Side-chain changes in a minibinder against a bacterial LEA-2 domain

The starting design was a 65-residue minibinder of two helices, modelled against a late embryogenesis abundant protein of the LEA-2 subgroup from Chitinophagaceae. All structures and changes in binding came from computation, with nothing measured.

Target: MNWTTRITLLIGLCSTLACTAPKSFEYRDVRNIEIDKLGFDKSRIKLDLVYFNPNRFRVDIKKVDCEVYMNDQYLGRYQLDTLMRVPKQSEFVLPSSMQVDMRGVFKNALTVLLNKEVTMRVKGTTRVGKSGVFVNMPFTYEGKHKLDLLN

Starting design: MSRRERIRKRVRKSFKKAFEKYKKKIKKEFKKKGDEEEVEFYLQQQKIPLEILMEILIIILEILI

Predicted structure:
Amino acid sequence: MNWTTRITLLIGLCSTLACTAPKSFEYRDVRNIEIDKLGFDKSRIKLDLVYFNPNRFRVDIKKVDCEVYMNDQYLGRYQLDTLMRVPKQSEFVLPSSMQVDMRGVFKNALTVLLNKEVTMRVKGTTRVGKSGVFVNMPFTYEGKHKLDLLN
Amino acid sequence: MSRRERIRKRVRKSFKKAFEKYKKKIKKEFKKKGDEEEVEFYLQQQKIPLEILMEILIIILEILI
């Protein structure tokens, strides 16, 4: 019972450990930024993120699903829910679209300008795979970004 | 350098620092979880949500100017 479970886990882990150390995607560019007003207080932000996969193996991105906050105000949700097979040693584009609640943006505008910082928070999951094996990874980020935007 | 270019540069620098701090935090929380290379692989893939967040913030700040 316990030994069978341990052997199964080891076999699964070996398939993910057989390659050279993985390298992060290289962020290269952002393109095709569009901002569409969707009504009184909502906008859609569209952009293309350009990355390079420096690994000697294919990486698959199946899902990115996260909620975004600025100074504790919900801004919107980013969702990518389609399989992207990223070939080894190649450039790829991650098309992105997010609906943003501009009331939260404008409510915080004075605070951001006066306090010279903004707190950003993201909560969500990613589903990324190598060699056909996918893992759901939870992601939670909170950070203060001091930007001094006056002058 | 224009104000827009200054905003982009400052935000990108701030997020680069934030990602390095995030990596250190996650490595501490997952210490002794077997192969460090596997953990490093998944940490490297977490950059995508942060880069999305970074670009959204840049766009929002440019709207507010």
């Amino acid at each position: 019972m316990n030994w069978t479970t341990r052997i199964t886990l080891l076999i699964g882990l070996c398939s993910t450990l057989a390659c050279t150390a993985p390298k992060s995607f290289e962020y290269r560019d952002v393109r095709n930024i569009e901002i569409d007003k969707l009504g009184f207080d909502k906008s859609r932000i569209k952009l293309d993120l350009v990355y390079f996969n420096p690994n000697r193996f294919r990486v698959d991105i199946k899902k990115v699903d996260c909620e975004v906050y600025m100074n504790d105000q919900y801004l919107g949700r980013y969702q990518l829910d389609t399989l992207m097979r990223v070939p080894k040693q190649s450039e790829f584009v991650l098309p992105s679209s997010m609906q943003v609640d501009m009331r939260g943006v404008f409510k915080n505008a004075l605070t951001v300008l006066l306090n010279k910082e903004v707190t950003m928070r993201v909560k969500g999951t990613t589903r990324v795979g190598k060699s056909g094996v996918f893992v759901n990874m939870p992601f939670t980020y909170e950070g203060k970004h001091k930007l001094d935007l006056l002058n | 350098m224009s104000r827009r270019e200054r905003i982009r540069k400052r935000v990108r620098k701030s997020f680069k620092k934030a990602f390095e701090k995030y990596k250190k935090k996650i490595k501490k929380e997952f210490k002794k979880k077997g192969d460090e290379e596997e953990v490093e692989f998944y940490l490297q893939q977490q950059k995508i949500p942060l880069e999305i967040l970074m670009e959204i913030l840049i766009i929002i700040l440019e709207i507010l100017i």

The binder's second helix made most of the interface. Its middle lay against target strands bearing Phe25, Tyr27, Tyr51 and Phe139, and its hydrophobic end reached the target helix around Val105. The first helix ran beside the target's C-terminal stretch, from Phe139 to Asn151. Each mutant was compared with the template, meaning the best design up to that point.

1. Q45H replaced a glutamine in the second helix that rested against the target's Phe25 and Val128. The binder carrying it was predicted to underperform the template. His45 found no lasting partner, and the binder sat differently. A polar ring may have suited these greasy neighbours less well than the flexible glutamine.

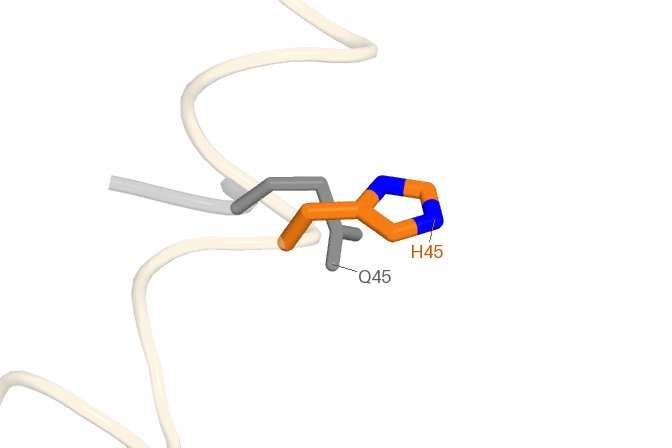
Q45H, with the old side chain in gray, the new one in orange and no target residue (blue in other close-ups) near enough to draw. The close-ups each come from a single predicted structure, whose polar contacts are dashed; the description keeps to bonds found in a majority of the models.

2. R6S shortened a first-helix arginine that hydrogen-bonded to the backbone of the target's Asn151. As far as predicted binding went, the swap was neutral, and the template stayed. Ser6 made no steady contact, suggesting that a bond to the end of the target chain was worth little.

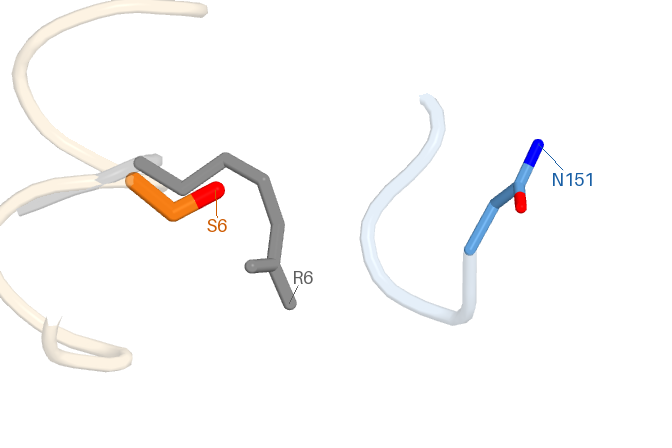
R6S beside the target's Asn151.

3. S14A removed a first-helix hydroxyl that hydrogen-bonded to the target's His145. With alanine in place, the binder was predicted to bind more loosely. Ala14 lost touch with the target, the pose shifted, and the binder's Arg10 lost its bond to the target's Asp148 backbone. The serine probably helped position the helix in this template.

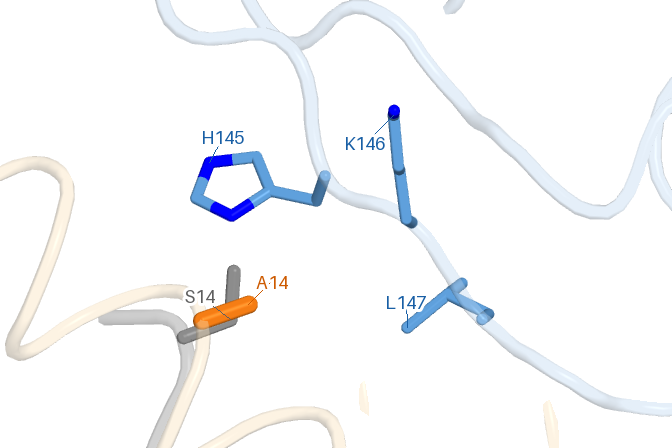
S14A with the target's His145, Lys146 and Leu147.

4. L64M altered the end of the second helix, where leucine met the target's Val105, Phe106 and Ala109. This mutant fell short of the template in predicted binding. The binder docked differently, with Met64 against the target's Leu49 and Tyr78 and its backbone bonded to target Tyr51. Methionine is also hydrophobic, so leucine's branched shape may have mattered.

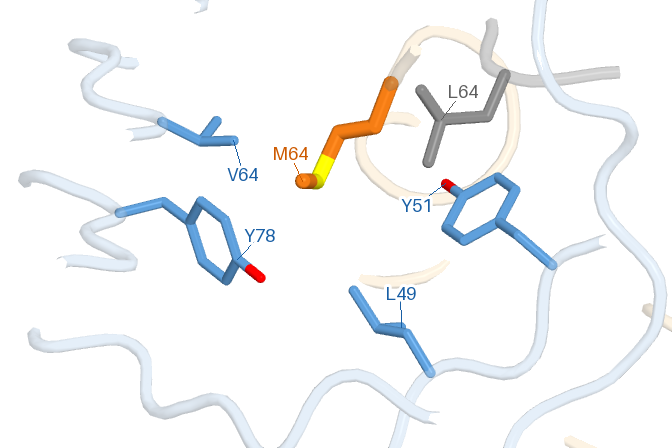
L64M among the target's Leu49, Tyr51, Val64 and Tyr78.

5. Q45K put a positive charge where glutamine touched the target's Phe25 and Val128. For binding, the swap was computed to be detrimental. Lys45 ended up by the target's Phe40 in another pose. Burying a charge among nonpolar groups is costly, which could explain the move.

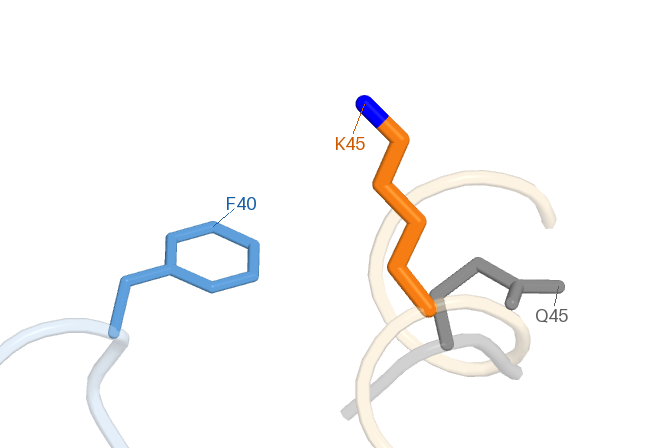
Q45K next to the target's Phe40.

6. E51D trimmed a methylene from a second-helix glutamate that lay against the target's Tyr27 and Tyr51 and hydrogen-bonded to the latter. Once the swap was made, the binder was predicted to bind more tightly, and this mutant became the template. Asp51 kept the hydrogen bond. Some contacts elsewhere lapsed, but the binder's Arg10, Phe15 and Tyr22 gained the target's Leu149, Met120 and Tyr141, respectively. The shorter acid perhaps let the helices settle better.

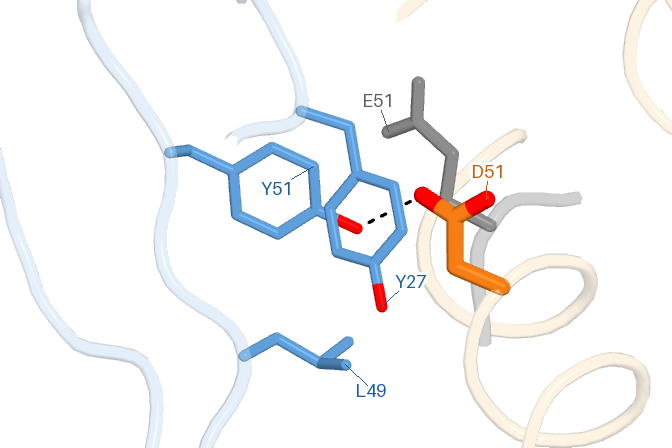
E51D with the target's Tyr27, Leu49 and Tyr51.

7. Y42F took the hydroxyl off a second-helix tyrosine that contacted the target's Val128, Val135 and Met137. The resulting binder was predicted to underperform the template by a wide margin. The pose shifted, Phe42 met the target's Phe40, and the first helix lost its recent gains. The tyrosine had shown no hydrogen bond, so the contacts left the hydroxyl's importance unexplained.

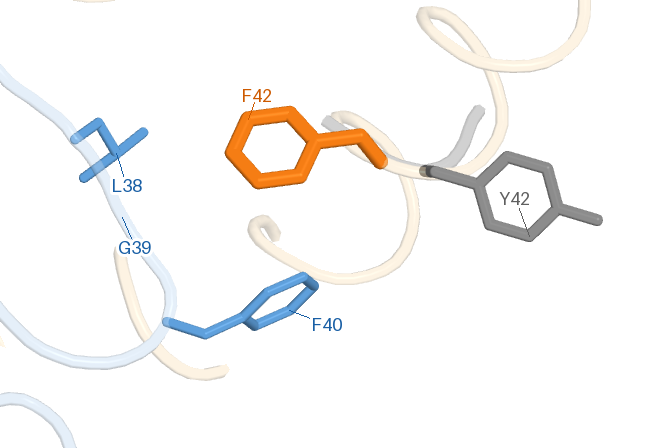
Y42F near the target's Leu38, Gly39 and Phe40.

8. I56V shrank a second-helix isoleucine lying against the target's Ile45 and Val105. Its predicted effect on binding was strongly detrimental. Val56 touched the target's Leu75 in a different pose. Valine is only one carbon smaller, but that may have left a close-fitting hydrophobic site underfilled.

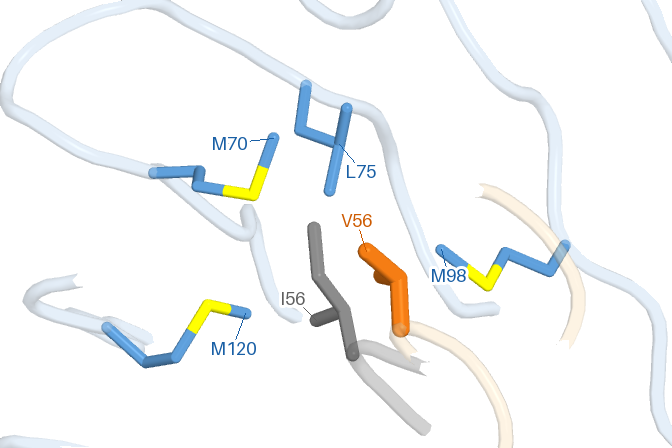
I56V among the target's Met70, Leu75, Met98 and Met120.

9. L64A cut back the leucine near the binder's C-terminus, which in this template touched the target's Phe106, Ala109, Leu110 and Leu113. With this swap, the binder was expected to bind far more loosely. It could not be placed reliably on the target. Together with the methionine result, this suggested an anchor needing both leucine's bulk and its shape.

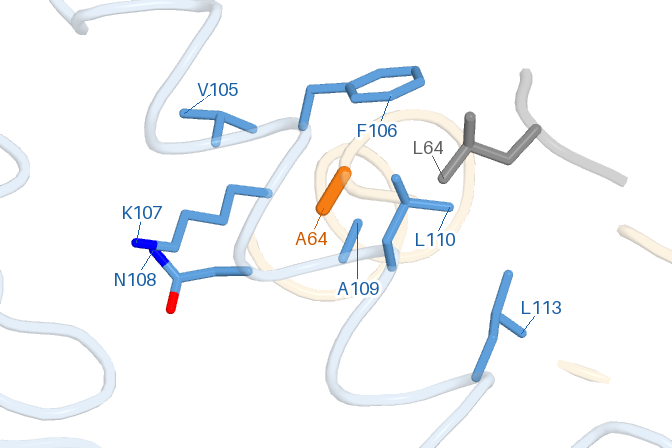
L64A laid onto the earlier pose, beside the target's Phe106, Ala109, Leu110 and Leu113.

10. Q44L made a second-helix position hydrophobic where glutamine touched the target's Ser24. The leucine mutant trailed the template in predicted binding. Leu44 had no persistent contact, and the pose changed. This loop offered polar groups, which an amide can presumably satisfy better than a hydrocarbon.

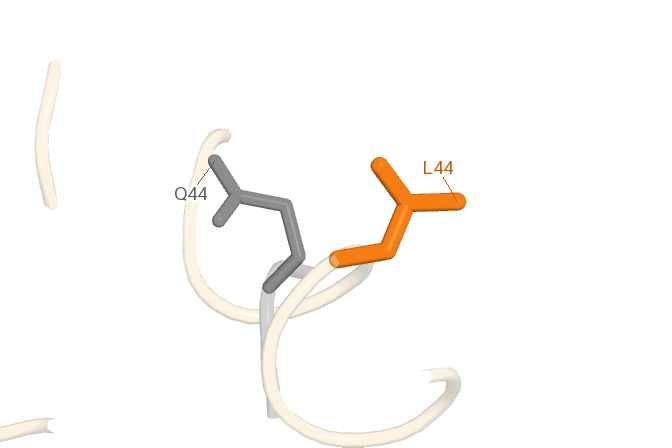
Q44L, with no target residue close enough to draw.

11. L57I moved the branch point of a second-helix side chain that contacted the target's Met70 and Ala109. In terms of binding, the swap was predicted to be detrimental. Ile57 met the target's Ile45 in an altered pose. Branching next to the backbone changes a side chain's outline and suits helices less well, and either could have contributed.

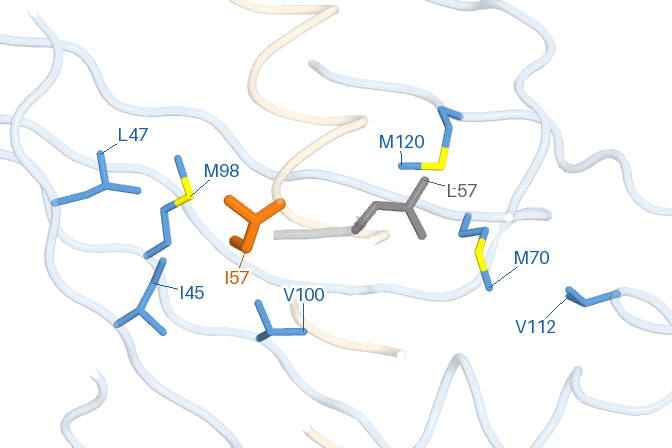
L57I with target residues including Ile45, Met70 and Met120.

12. I52F enlarged a second-helix residue resting on the target's Leu49, Tyr78 and Ser96. Once it was introduced, the binder was predicted to bind about as before, and the template was retained. The pose differed, however, with Phe52 against the target's Val105, Phe106, Ala109 and Leu149. The tie therefore did not show that a ring fitted the original site.

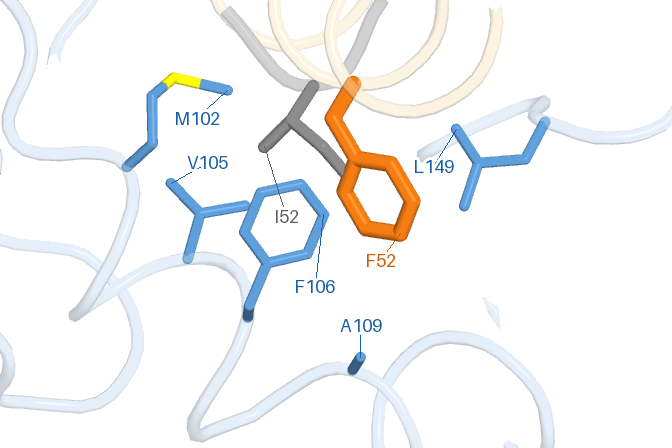
I52F among the target's Met102, Val105, Phe106, Ala109 and Leu149.

13. R4K exchanged one positive residue for another early in the first helix, where arginine had no steady target contact. The binder carrying it was predicted to outperform the template and took its place. Lys4 also stayed clear of the target. Elsewhere, the binder's Lys23 and Glu40 gained hydrogen bonds to the target's Ser24, and its Pro49 reached target Tyr78. How the swap caused this was not evident from the contacts.

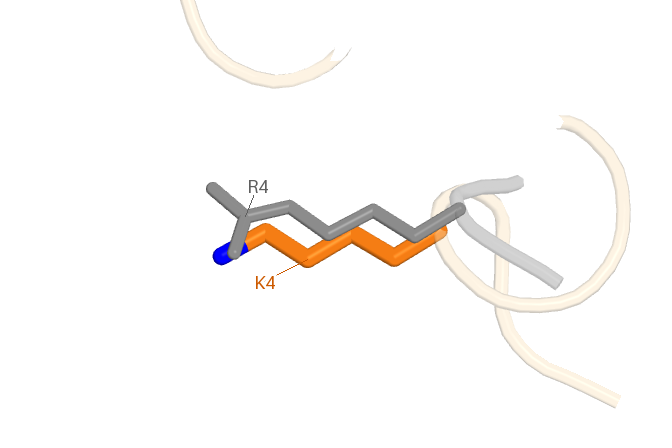
R4K, with no target residue near enough to appear.

14. K47D reversed the charge of a second-helix lysine that only grazed the target's Tyr27. For predicted binding, this was severely detrimental. No dependable pose emerged. So light a contact hardly accounted for the loss, though repulsion from the target's nearby Glu26 or aspartate's poor helix propensity might have.

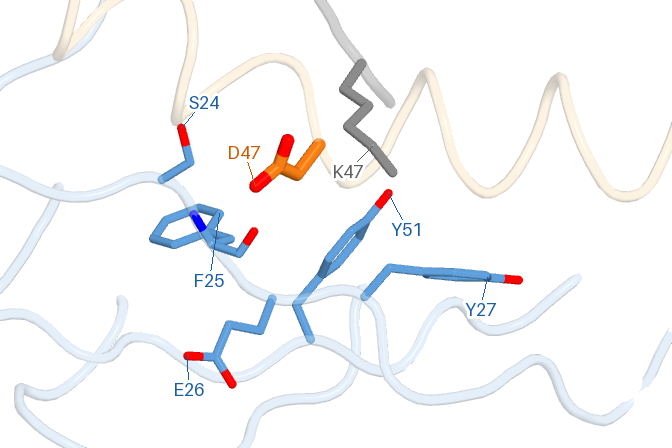
K47D laid onto the earlier pose, near the target's Phe25, Glu26 and Tyr27.

15. D51S removed the second-helix carboxylate that hydrogen-bonded to the target's Tyr51, from a residue also touching Tyr27 and Leu49. With serine there, the binder was computed to bind much more loosely. Ser51 lay by the target's Leu149 and Leu150 in another pose. Both acids had made the tyrosine bond, which serine was probably too short or too weak an acceptor to keep.

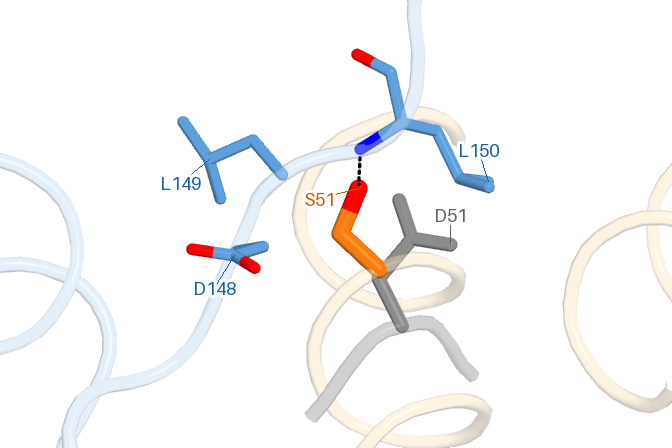
D51S beside the target's Asp148, Leu149 and Leu150.

16. Q45F placed an aromatic ring in the second helix where glutamine now contacted the target's Val64 and Val128. This mutant surpassed the template in predicted binding and was carried forward. Phe45 nestled among the target's Phe25, Val59, Ile61 and Val128, while the binder's Glu38, Tyr42 and Leu43 gained contacts. A fully nonpolar ring apparently filled a pocket that histidine and lysine had not occupied.

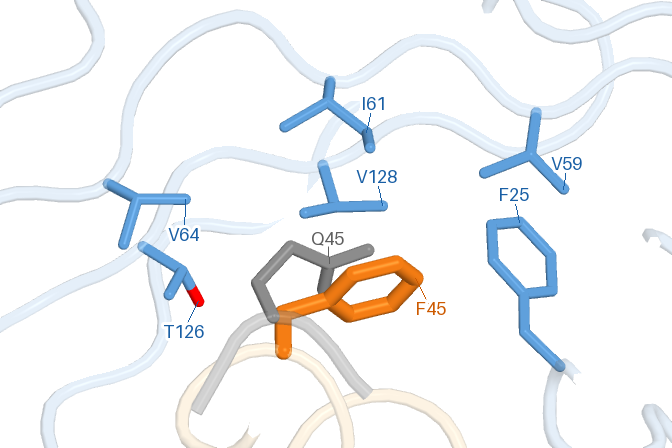
Q45F among the target's Phe25, Val59, Ile61 and Val128.

17. R6I put a hydrophobic residue in the first helix where arginine now just brushed the target's Leu149. As far as binding went, it was predicted to be neutral and was not kept. Like serine before it, Ile6 made no lasting contact, so this position seemed to contribute little.

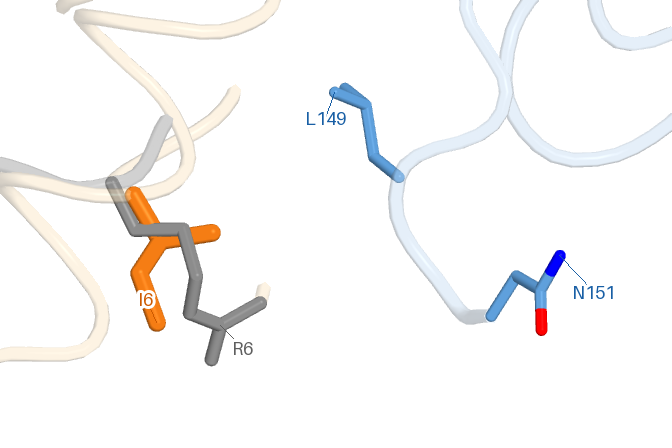
R6I near the target's Leu149 and Asn151.

18. F45Y added a hydroxyl to the ring held by the target's Phe25, Val59, Ile61 and Val128. Once it was added, the binder was predicted to bind far more loosely. Tyr45 lost Ile61 but kept the others, and the pose shifted, taking the binder's Arg10 and Val11 off the target's Leu149. The pocket probably lacked room or a polar partner for the hydroxyl.

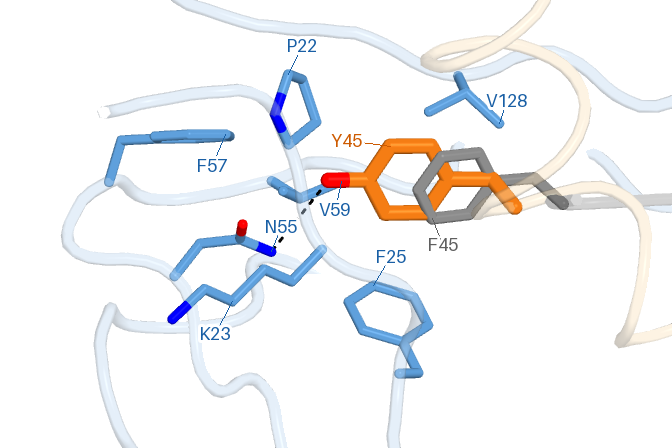
F45Y with target residues including Phe25, Val59 and Val128.

19. S14A was tested on the current template, whose first-helix serine hydrogen-bonded to the target's Lys146 backbone and touched Leu147. The mutant was predicted to match the template, which stayed. Ala14 still touched Leu147, and the binder's Arg10 gained a bond to the target's Asn151. Unlike in mutant 3, the hydroxyl seemed dispensable, perhaps because the rest of the interface now held the helix in place.

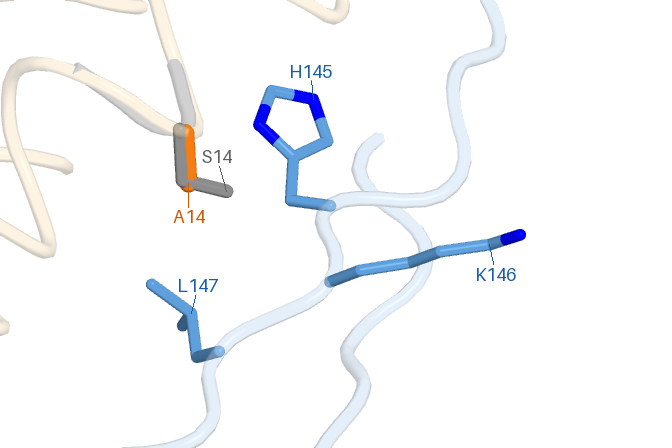
S14A against the target's His145, Lys146 and Leu147.

The best design overall was mutant 16, carrying R4K+Q45F+E51D. It was predicted to bind far better than the starting design, with a confidently modelled interface.

Final design: MSRKERIRKRVRKSFKKAFEKYKKKIKKEFKKKGDEEEVEFYLQFQKIPLDILMEILIIILEILI

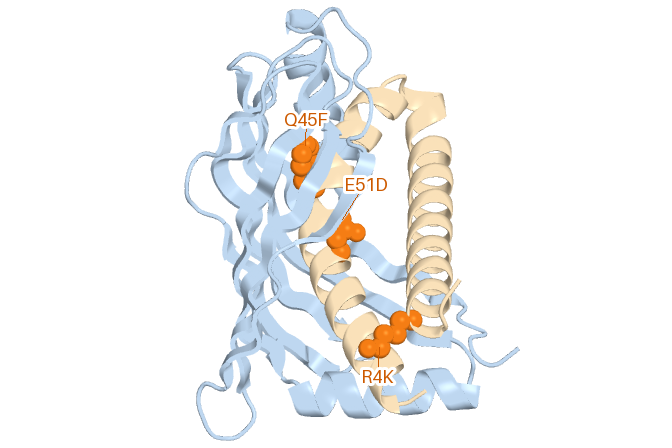
The final complex, with the target pale blue, the binder pale orange and the side chains changed by R4K+Q45F+E51D as orange spheres.

For this target, the predictions favored a closely fitted, largely hydrophobic second helix. Binder position 45 did best with phenylalanine, in the pocket lined by the target's Phe25, Val59, Ile61 and Val128. Position 51 wanted an acid, preferably aspartate, to hydrogen-bond to the target's Tyr51. The binder's Ile56, Leu57 and Leu64 carried the interface toward the target helix spanning Met102 to Leu113, and even similar side chains served less well. Tyrosine at 42, glutamine at 44 and lysine at 47 were also worth keeping. In the first helix, position 6 was tolerant, the value of Ser14 depended on the template, and lysine was preferred at 4 for no clear reason.

The predictions argued against histidine, lysine or tyrosine at 45, smaller residues at 56 or 64, serine at 51, leucine at 44 and aspartate at 47. Even a single hydroxyl, removed at 42 or added at 45, carried a large predicted cost.